Interviewer: A tryptophan in the target's first helix stands out at this site. The target is a profilin-A-like protein from Haliotis: MSSSWENWATSCLTTGAAKQQASHHAGVFGLDGSVWGATDEVAREIPKDFFMTVSTIMSGGPGAGKLKIKDKSYITIRSDANLLIAKSGAGGMTVSKSKQTYVIGLYDDESVQPSNNCLAVTSICDALKDCGY

The starting antibody Fv, numbered sequentially along each chain, is: VH: DVQLQESGPSLVKPSQTLSLTCSVTGDSIIYKYWSWIRKFPGNRLEYMGFVLPFGDTFYNPSLKSRISITRDTSKNQYYLDLNSVTTEDTATYYCANGSLEYWGQGTLVTVSA VL: DIVLTQSPATLSVTPGNSVSLSCRASQSVRDNLHWYQQKSHESPRLLIKYATERLSGIPSRFSGSGSGTDFTLSINSVETEDFGMYFCQQPDPNLSTFGGGTKLEIK

Backbone model:
């Protein structure tokens, strides 16, 4: 994938006219978990099987209410077929699903409000849906 | 329903900047991405570029040094600036939404001395 | 860049007959190919998304087929309002491109 996918991921880092911080790490992934673009190594190294767990949670599957990226465990707060919101202490994530991608934004601490994280990730995912992705 | 309307000059002199406005009604421009497309004489369409939610832009490499797409969310408008035009930039210019389902009517811009 | 080659450049047809318009991509676009109609003095109109998905309000005489690199727009029993230009488009968000178009005209 070209470097232009990294720009899509970078757009998840801030939100709103004031460019408020919305994610510390972000990425765009194919539905198979392949990396299309990432803002840094934290996002790039999200393992493929994490997205299998995301898919199970989004489908309402049993036993998949806890997510893990390396040493961080996340508790699912809200999910539906195309959206997952989860928390890990003061940090958290939003994952949004389009026809061909997962868009994910991670934040590490309270400097990011969860609502800004959700807004940034879902807005970028919706733009991908608008261009057919 | 979303409606788009282009406005701006119909005649621009060579070496000047072509500036167009797209006014959008029926949706907020903040949360979606918005495109500029042009059609040359002879019916060739060229995708010029787009602005993402919150202002980031992507440009056709053939135009990269000359094109700027900006927006004013308080007016719900986005803009095209094309610098240093030549007669080869004569075209009908369209604004459109991200899925290219909704297009403006188009505005013919002629570049002529 | 993904180049889309449309053929033929011009297609003359008597109303009531059926036609097929070709779009060939220089590399696979899977099913990410869309078809537009543009009549004189109008903006382009999206007909078909994702190679085969007809938009609501588009007459059933229009259909799309193909995947990968070879795509076809078919018009069964052409009507007088169908004459005009037809474009294919691939929507790669890094650079979207259009085909050169096919002019459908009355024989």
């Amino acid at each position: 994938m070209s470097s232009s996918w990294e720009n899509w991921a970078t757009s998840c880092l801030t939100t709103g006219a004031a460019k408020q911080q919305a994610s510390h790490h972000a990425g765009v992934f194919g539905l198979d978990g392949s990396v299309w673009g990432a803002t840094d190594e934290v996002a790039r190294e999200i393992p493929k099987d994490f997205f299998m767990t995301v898919s199970t949670i989004m489908s309402g599957g049993p036993g998949a209410g806890k997510l893990k990226i390396k040493d961080k465990s996340y508790i699912t707060i809200r999910s539906d077929a195309n959206l997952l919101i989860a928390k890990s202490g003061a940090g958290g994530m939003t994952v949004s699903k389009s026809k061909q991608t997962y868009v994910i934004g991670l934040y590490d601490d309270e400097s990011v409000q969860p609502s800004n994280n959700c807004l940034a990730v879902t807005s970028i995912c919706d733009a991908l849906k608008d261009c057919g992705y | 329903d979303v409606q788009l309307q282009e406005s701006g000059p119909s005649l621009v002199k060579p070496s000047q900047t072509l500036s167009l406005t797209c006014s959008v009604t029926g949706d907020s421009i903040i949360y979606k991405y918005w495109s500029w497309i042009r059609k040359f004489p002879g019916n060739r369409l060229e995708y010029m570029g787009f602005v993402l939610p919150f202002g980031d832009t992507f440009y056709n490499p053939s135009l990269k040094s000359r094109i700027s797409i900006t927006r004013d969310t308080s007016k719900n408008q986005y803009y095209l600036d094309l610098n240093s035009v030549t007669t080869e930039d004569t075209a009908t210019y369209y604004c459109a939404n991200g899925s290219l389902e909704y297009w403006g009517q188009g505005t013919l811009v002629t570049v002529s001395a | 860049d993904i180049v889309l080659t449309q053929s033929p450049a011009t297609l003359s047809v008597t109303p009531g007959n059926s036609v097929s318009l070709s779009c060939r991509a220089s590399q696979s676009v899977r099913d990410n190919l869309h078809w537009y109609q543009q009549k004189s003095h109008e903006s382009p109109r999206l007909l078909i998304k994702y190679a085969t998905e007809r938009l609501s309000g588009i007459p059933s005489r229009f259909s799309g087929s193909g995947s990968g690199t070879d795509f076809t727009l078919s018009i069964n029993s052409v009507e007088t309002e169908d004459f005009g230009m037809y474009f294919c488009q691939q929507p790669d968000p890094n650079l979207s491109t259009f085909g050169g178009g096919t002019k459908l005209e009355i024989k």

What surrounds that tryptophan?

Designer: Target Trp8 meets heavy-chain Phe50, Leu52 and Phe58 and light-chain Pro93. The antibody also covers the helix carrying Leu119 and Ser123, and the target's tail through Tyr133. Every structure and binding effect we discuss is computed, not measured.

Interviewer: Heavy-chain Asp56 hydrogen-bonds to target Ser11 and forms a salt bridge with Lys19. Explain what D56R does to binding.

Designer: It enhances predicted binding, so D56R enters the parent sequence, our best design so far. Arginine lies against target Thr10 and Ser11. Its long side chain may cover this helix better, though the contacts don't explain why that outweighs losing a salt bridge.

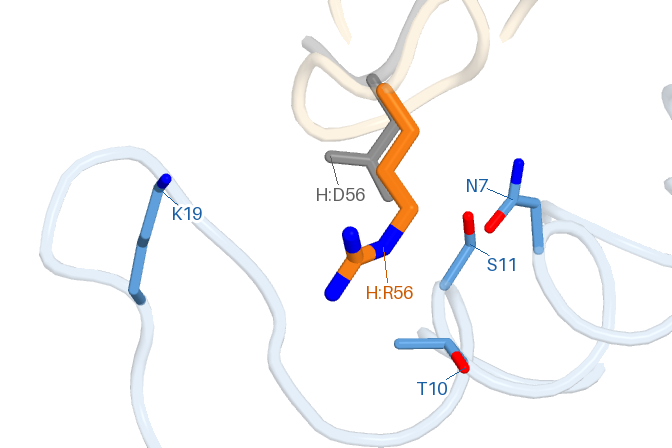
Heavy-chain D56R near target Asn7, Thr10, Ser11 and Lys19, with the old side chain gray, the new one orange and target residues blue. Here and below, any dashes link polar atoms that lie close in one sampled model; a bond that most other predictions lack is treated as absent in the text.

Interviewer: Heavy-chain Pro53 rests on target Ser123 and Ile124, while light-chain Asp92 grazes Tyr133. Is the P53V/D92G variant a poorer binder than the parent sequence?

Designer: Yes, a poorer one in the predictions. Valine keeps only Ser123, glycine's backbone hydrogen-bonds to Tyr133, and heavy-chain Phe58 loses target Asn7 and Trp8. Both mutations could loosen their loops, but I can't separate their effects.

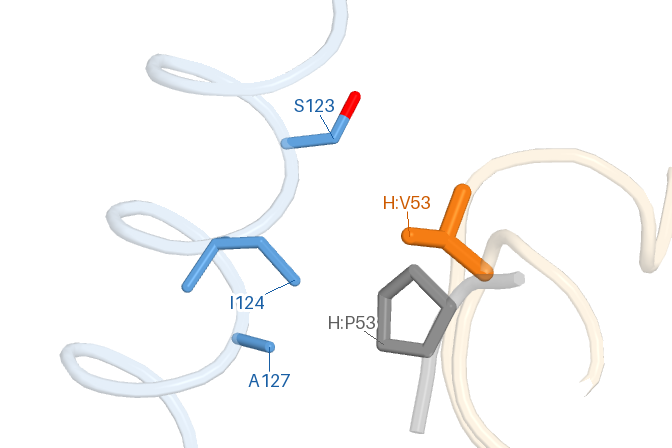
Heavy-chain P53V beside target Ser123, Ile124 and Ala127.

Interviewer: Heavy-chain Tyr31 leans on target Leu119, and light-chain Pro91 brushes Cys131 and Tyr133. Is Y31N/P91W harmful or helpful?

Designer: Very harmful, according to the predictions. Asparagine only skims Leu119 and Ser123. Tryptophan meets Cys131 and makes a backbone hydrogen bond to Tyr133, but heavy-chain Phe58 and light-chain Pro93 both lose target Trp8. Pro93 also loses Leu128.

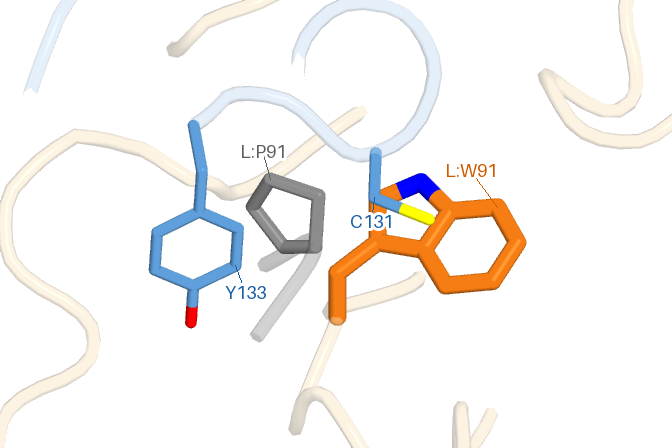
Light-chain P91W with target Cys131 and Tyr133.

Interviewer: Does heavy-chain Y31N alone, replacing the ring against target Leu119, improve binding?

Designer: No, it is predicted to bind worse. Asparagine just brushes target Ser123, and a small polar group is probably a poor partner for leucine. The double mutation fares worse still, suggesting that the bulky tryptophan adds its own penalty.

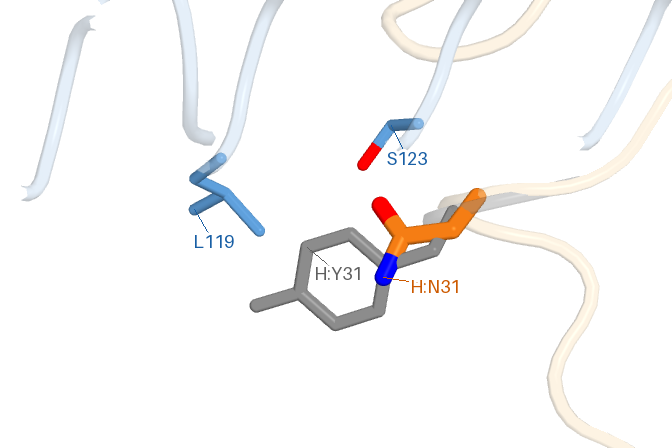
Heavy-chain Y31N near target Leu119 and Ser123.

Interviewer: State how heavy-chain Y31P, at that same Leu119 contact, alters the interaction.

Designer: The modelled interaction is diminished. Proline settles against target Ser123 instead. It is nonpolar, but apparently lacks the reach to cover Leu119.

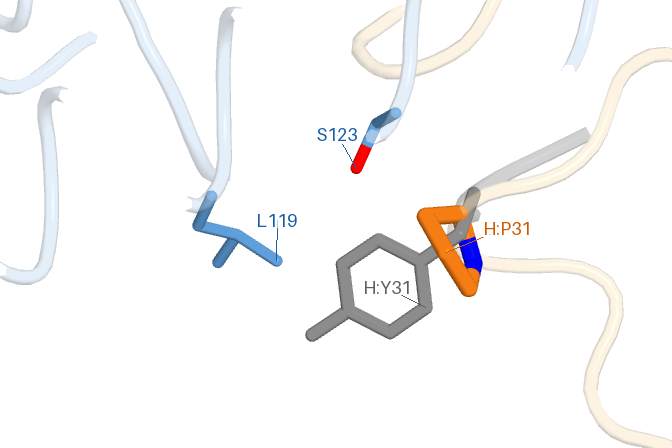
Heavy-chain Y31P alongside target Leu119 and Ser123.

Interviewer: Heavy-chain Phe50 sits against target Trp8. What does F50V do?

Designer: It impairs predicted binding. Valine finds no lasting contact with the target, and light-chain Pro93 loses target Cys131. Shrinking the side chain probably leaves a gap beside the tryptophan.

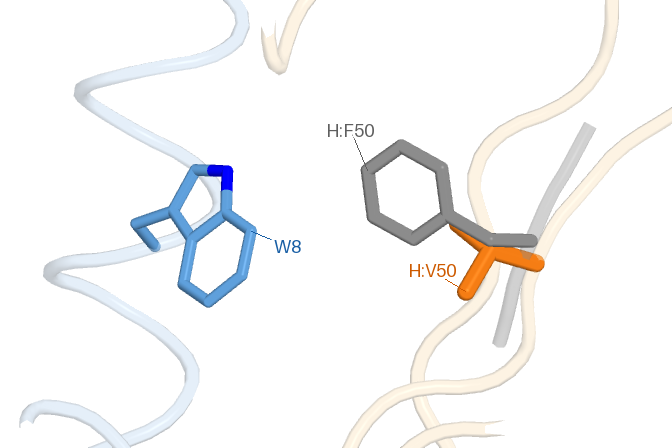
Heavy-chain F50V next to target Trp8.

Interviewer: Light-chain Asp92 has only a glancing contact with target Tyr133. Is D92M a poorer binder than the parent sequence?

Designer: Yes, it is expected to be poorer. Methionine reaches target Met1, while heavy-chain Phe58 loses Trp8, as in the variant containing D92G. Asp92 may help position its loop, which its direct contacts wouldn't reveal.

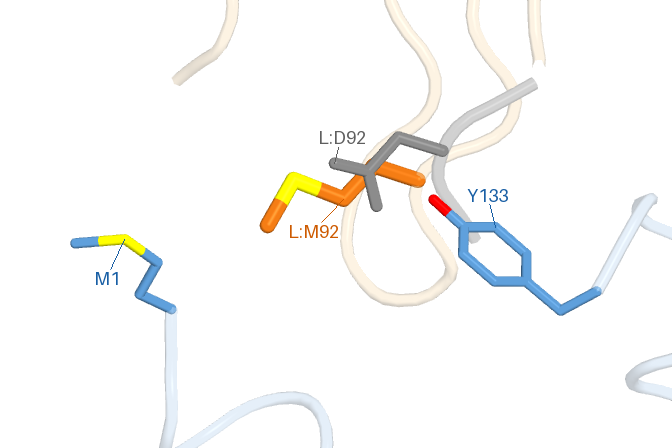
Light-chain D92M with target Met1 and Tyr133.

Interviewer: Heavy-chain Phe58 spans target Ser4, Asn7 and Trp8. Does F58R harm or help?

Designer: Neither, apparently: predicted binding is about the same, and the parent sequence keeps phenylalanine. Arginine retains only Ser4, but the backbone of heavy-chain Thr57 gains a hydrogen bond to Asn7, which may compensate. So losing Phe58's contact with Trp8 may not, by itself, explain the earlier declines.

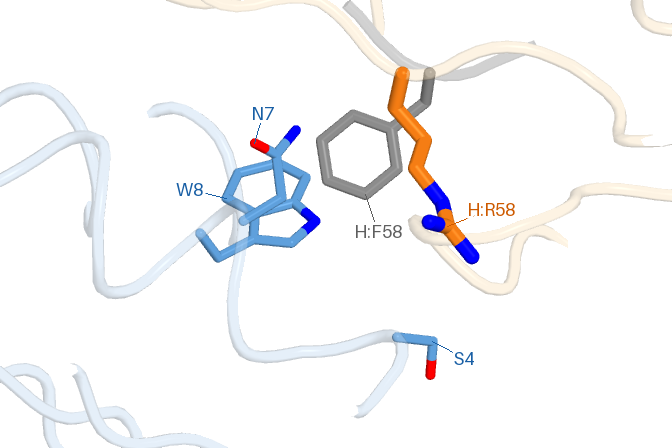
Heavy-chain F58R beside target Ser4, Asn7 and Trp8.

Interviewer: Heavy-chain Tyr33 touches target Ala127, Asp130 and Cys131, and light-chain Asn94 touches Ser4. Does Y33L/N94S make the antibody bind better?

Designer: Yes, predicted binding goes up, and both mutations join the parent sequence. Leucine keeps only Ala127, and serine hardly reaches Ser4. Heavy-chain Phe54 gains target Ile124 and loses Gly16, while heavy-chain Arg56 loses its packing against Ser11. Smaller side chains may let the antibody settle more snugly, but neither mutation can be credited individually.

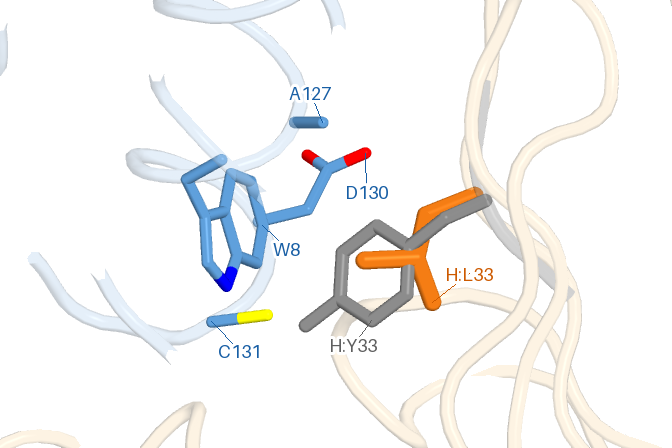
Heavy-chain Y33L among target Trp8, Ala127, Asp130 and Cys131.

Interviewer: Heavy-chain Phe54 now nestles among target Thr15, Ala120, Ser123 and Ile124. How does F54I alter the interaction?

Designer: The computed interaction is greatly diminished. Isoleucine touches Gly16 and Ser123, and the antibody shifts on the target. Heavy-chain Tyr31 loses Leu119, and Pro53 loses Ser123 and Ile124. New contacts, including light-chain Arg30 with target Trp36, don't compensate. The flat ring seems to anchor the antibody in a way that a branched side chain cannot.

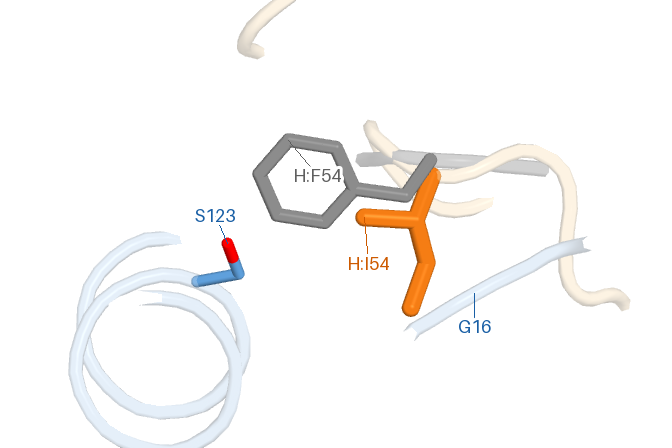
Heavy-chain F54I near target Gly16 and Ser123, with the old binder overlaid on the new pose.

Interviewer: Return to heavy-chain Tyr31, against target Leu119. Explain the effect of Y31G.

Designer: It severely impairs predicted binding. Glycine makes no sustained contact, heavy-chain Phe54 loses target Ala120 and Ile124, and heavy-chain Ser99 loses Asp130, despite gains elsewhere around the target's tail. As with asparagine and proline, the likely problem is leaving Leu119 uncovered, and glycine may also loosen the loop.

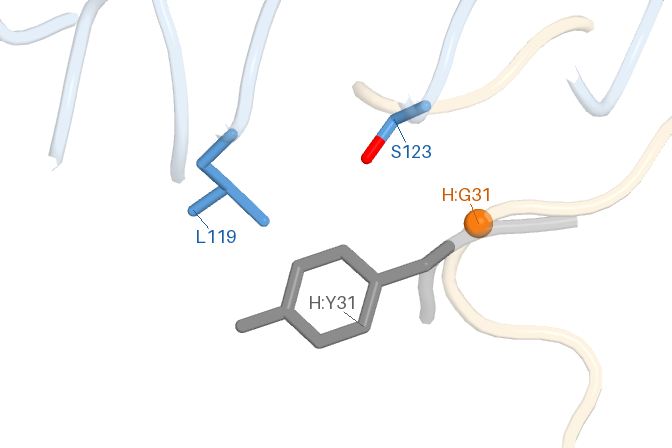
Heavy-chain Y31G with target Leu119 and Ser123.

Interviewer: Is F50W, enlarging the heavy-chain ring against target Trp8, a poorer binder than the parent sequence?

Designer: Yes, poorer as modelled. Tryptophan keeps Trp8 and adds Cys131, but heavy-chain Arg56 loses target Asn7, and light-chain Asn32 trades Gly132 for a hydrogen bond to Gln100. With valine also disfavored, this space seems sized for phenylalanine.

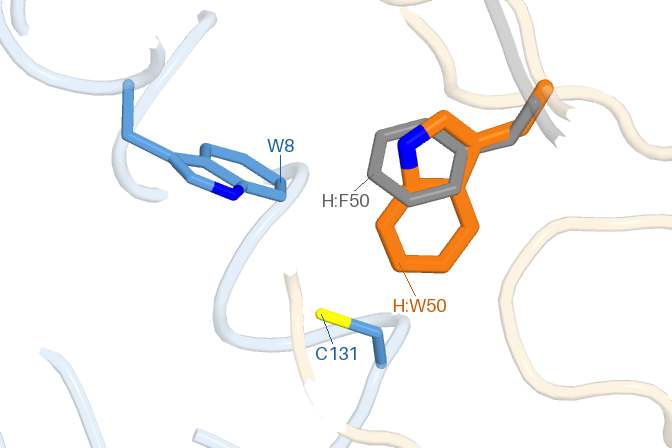
Heavy-chain F50W beside target Trp8 and Cys131.

Interviewer: Light-chain Pro91 now rests on target Cys131. Is P91T harmful or helpful?

Designer: Neither, going by the predictions, so proline stays. Threonine keeps that contact, hydrogen-bonds to the Cys131 backbone, and uses its own backbone to bond with Tyr133. Light-chain Asn32 loses target Gly132, however. The new bonds may merely repay that loss and the cost of burying a hydroxyl.

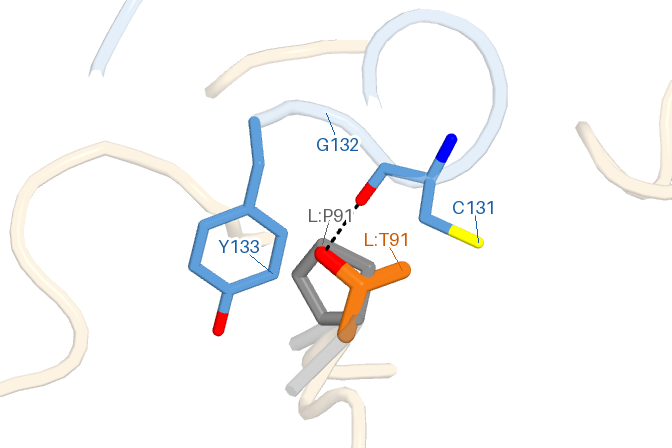
Light-chain P91T near target Cys131, Gly132 and Tyr133.

Interviewer: Does light-chain P91R, replacing that same proline against Cys131, improve binding?

Designer: Yes, predicted binding rises, and P91R is carried forward. Arginine lies against Cys131 and hydrogen-bonds to the backbone of target Asp130, while light-chain Pro93 gains a backbone hydrogen bond to Trp8. Longer than threonine and more flexible than tryptophan, arginine may reach this helix end without crowding it. Exposed carbonyls at a helix end generally suit a positive charge.

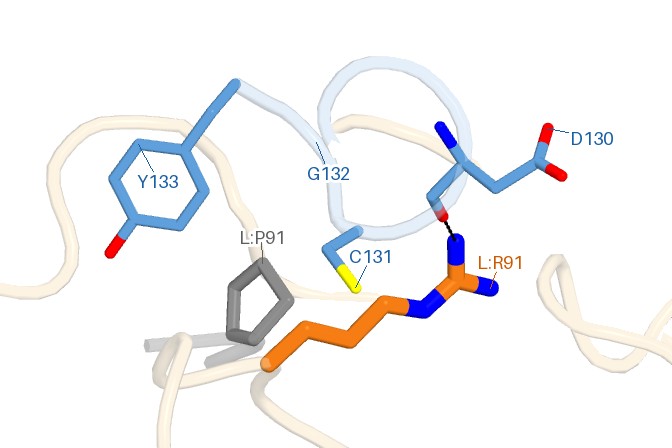
Light-chain P91R with target Asp130, Cys131, Gly132 and Tyr133.

Interviewer: Light-chain Asn32 and Tyr50 hydrogen-bond to the backbones of target Cys131 and Lys129, respectively, and both touch Gly132. State how N32D/Y50N alters the interaction.

Designer: The predicted interaction is diminished. Both hydrogen bonds disappear: aspartate only grazes Cys131 and Gly132, and asparagine skims target Lys99. Aspartate cannot normally donate to a carbonyl, and asparagine lacks tyrosine's reach, so either mutation could be responsible.

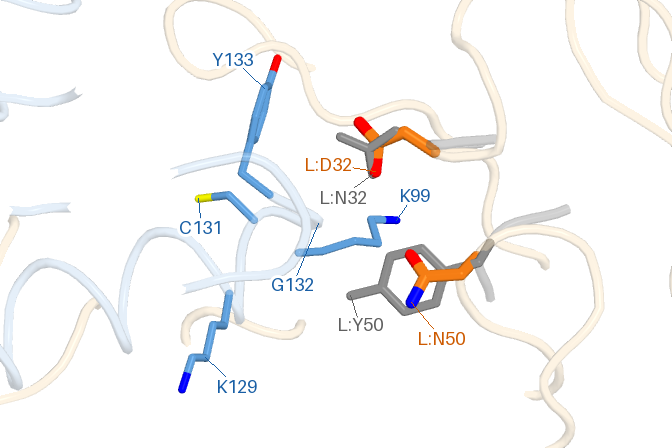
Light-chain N32D/Y50N among target Lys99, Lys129, Cys131, Gly132 and Tyr133.

Interviewer: Which design is best overall?

Designer: The one combining heavy-chain Y33L/D56R with light-chain P91R/N94S. It is predicted to bind far better than the starting antibody, with a confidently modelled interface. Its sequence is: VH: DVQLQESGPSLVKPSQTLSLTCSVTGDSIIYKLWSWIRKFPGNRLEYMGFVLPFGRTFYNPSLKSRISITRDTSKNQYYLDLNSVTTEDTATYYCANGSLEYWGQGTLVTVSA VL: DIVLTQSPATLSVTPGNSVSLSCRASQSVRDNLHWYQQKSHESPRLLIKYATERLSGIPSRFSGSGSGTDFTLSINSVETEDFGMYFCQQRDPSLSTFGGGTKLEIK

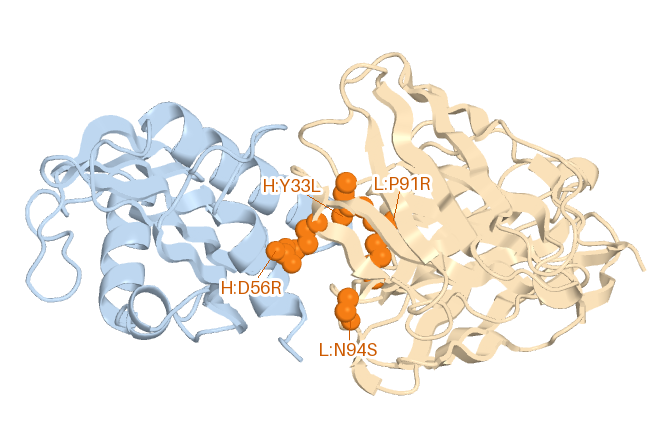
The final complex, with the target pale blue, the binder pale orange and side chains that differ from the start as orange spheres.

Interviewer: What does this target want from a binder?

Designer: The predictions favor well-fitted aromatic rings on the heavy chain: Tyr31 over target Leu119, Phe54 between Thr15 and the Ser123 helix, and Phe50 against Trp8, which heavy-chain Leu52 and light-chain Pro93 also flank. They favor arginine at heavy-chain 56, and heavy-chain Leu33 together with light-chain Ser94. Heavy-chain 58 accepts phenylalanine or arginine.

Around the target's tail, they favor side chains that donate hydrogen bonds to its backbone: light-chain Arg91 and, less certainly, Asn32 and Tyr50. Light-chain Arg30 and Asp31 pair with target Gln100 and Lys99, though no variant tests them.

The predictions argue against shrinking heavy-chain Tyr31 or Phe54, resizing Phe50, or replacing light-chain Asp92, and probably against tryptophan at light-chain 91. They favor an added contact only when the surrounding interface stays well seated.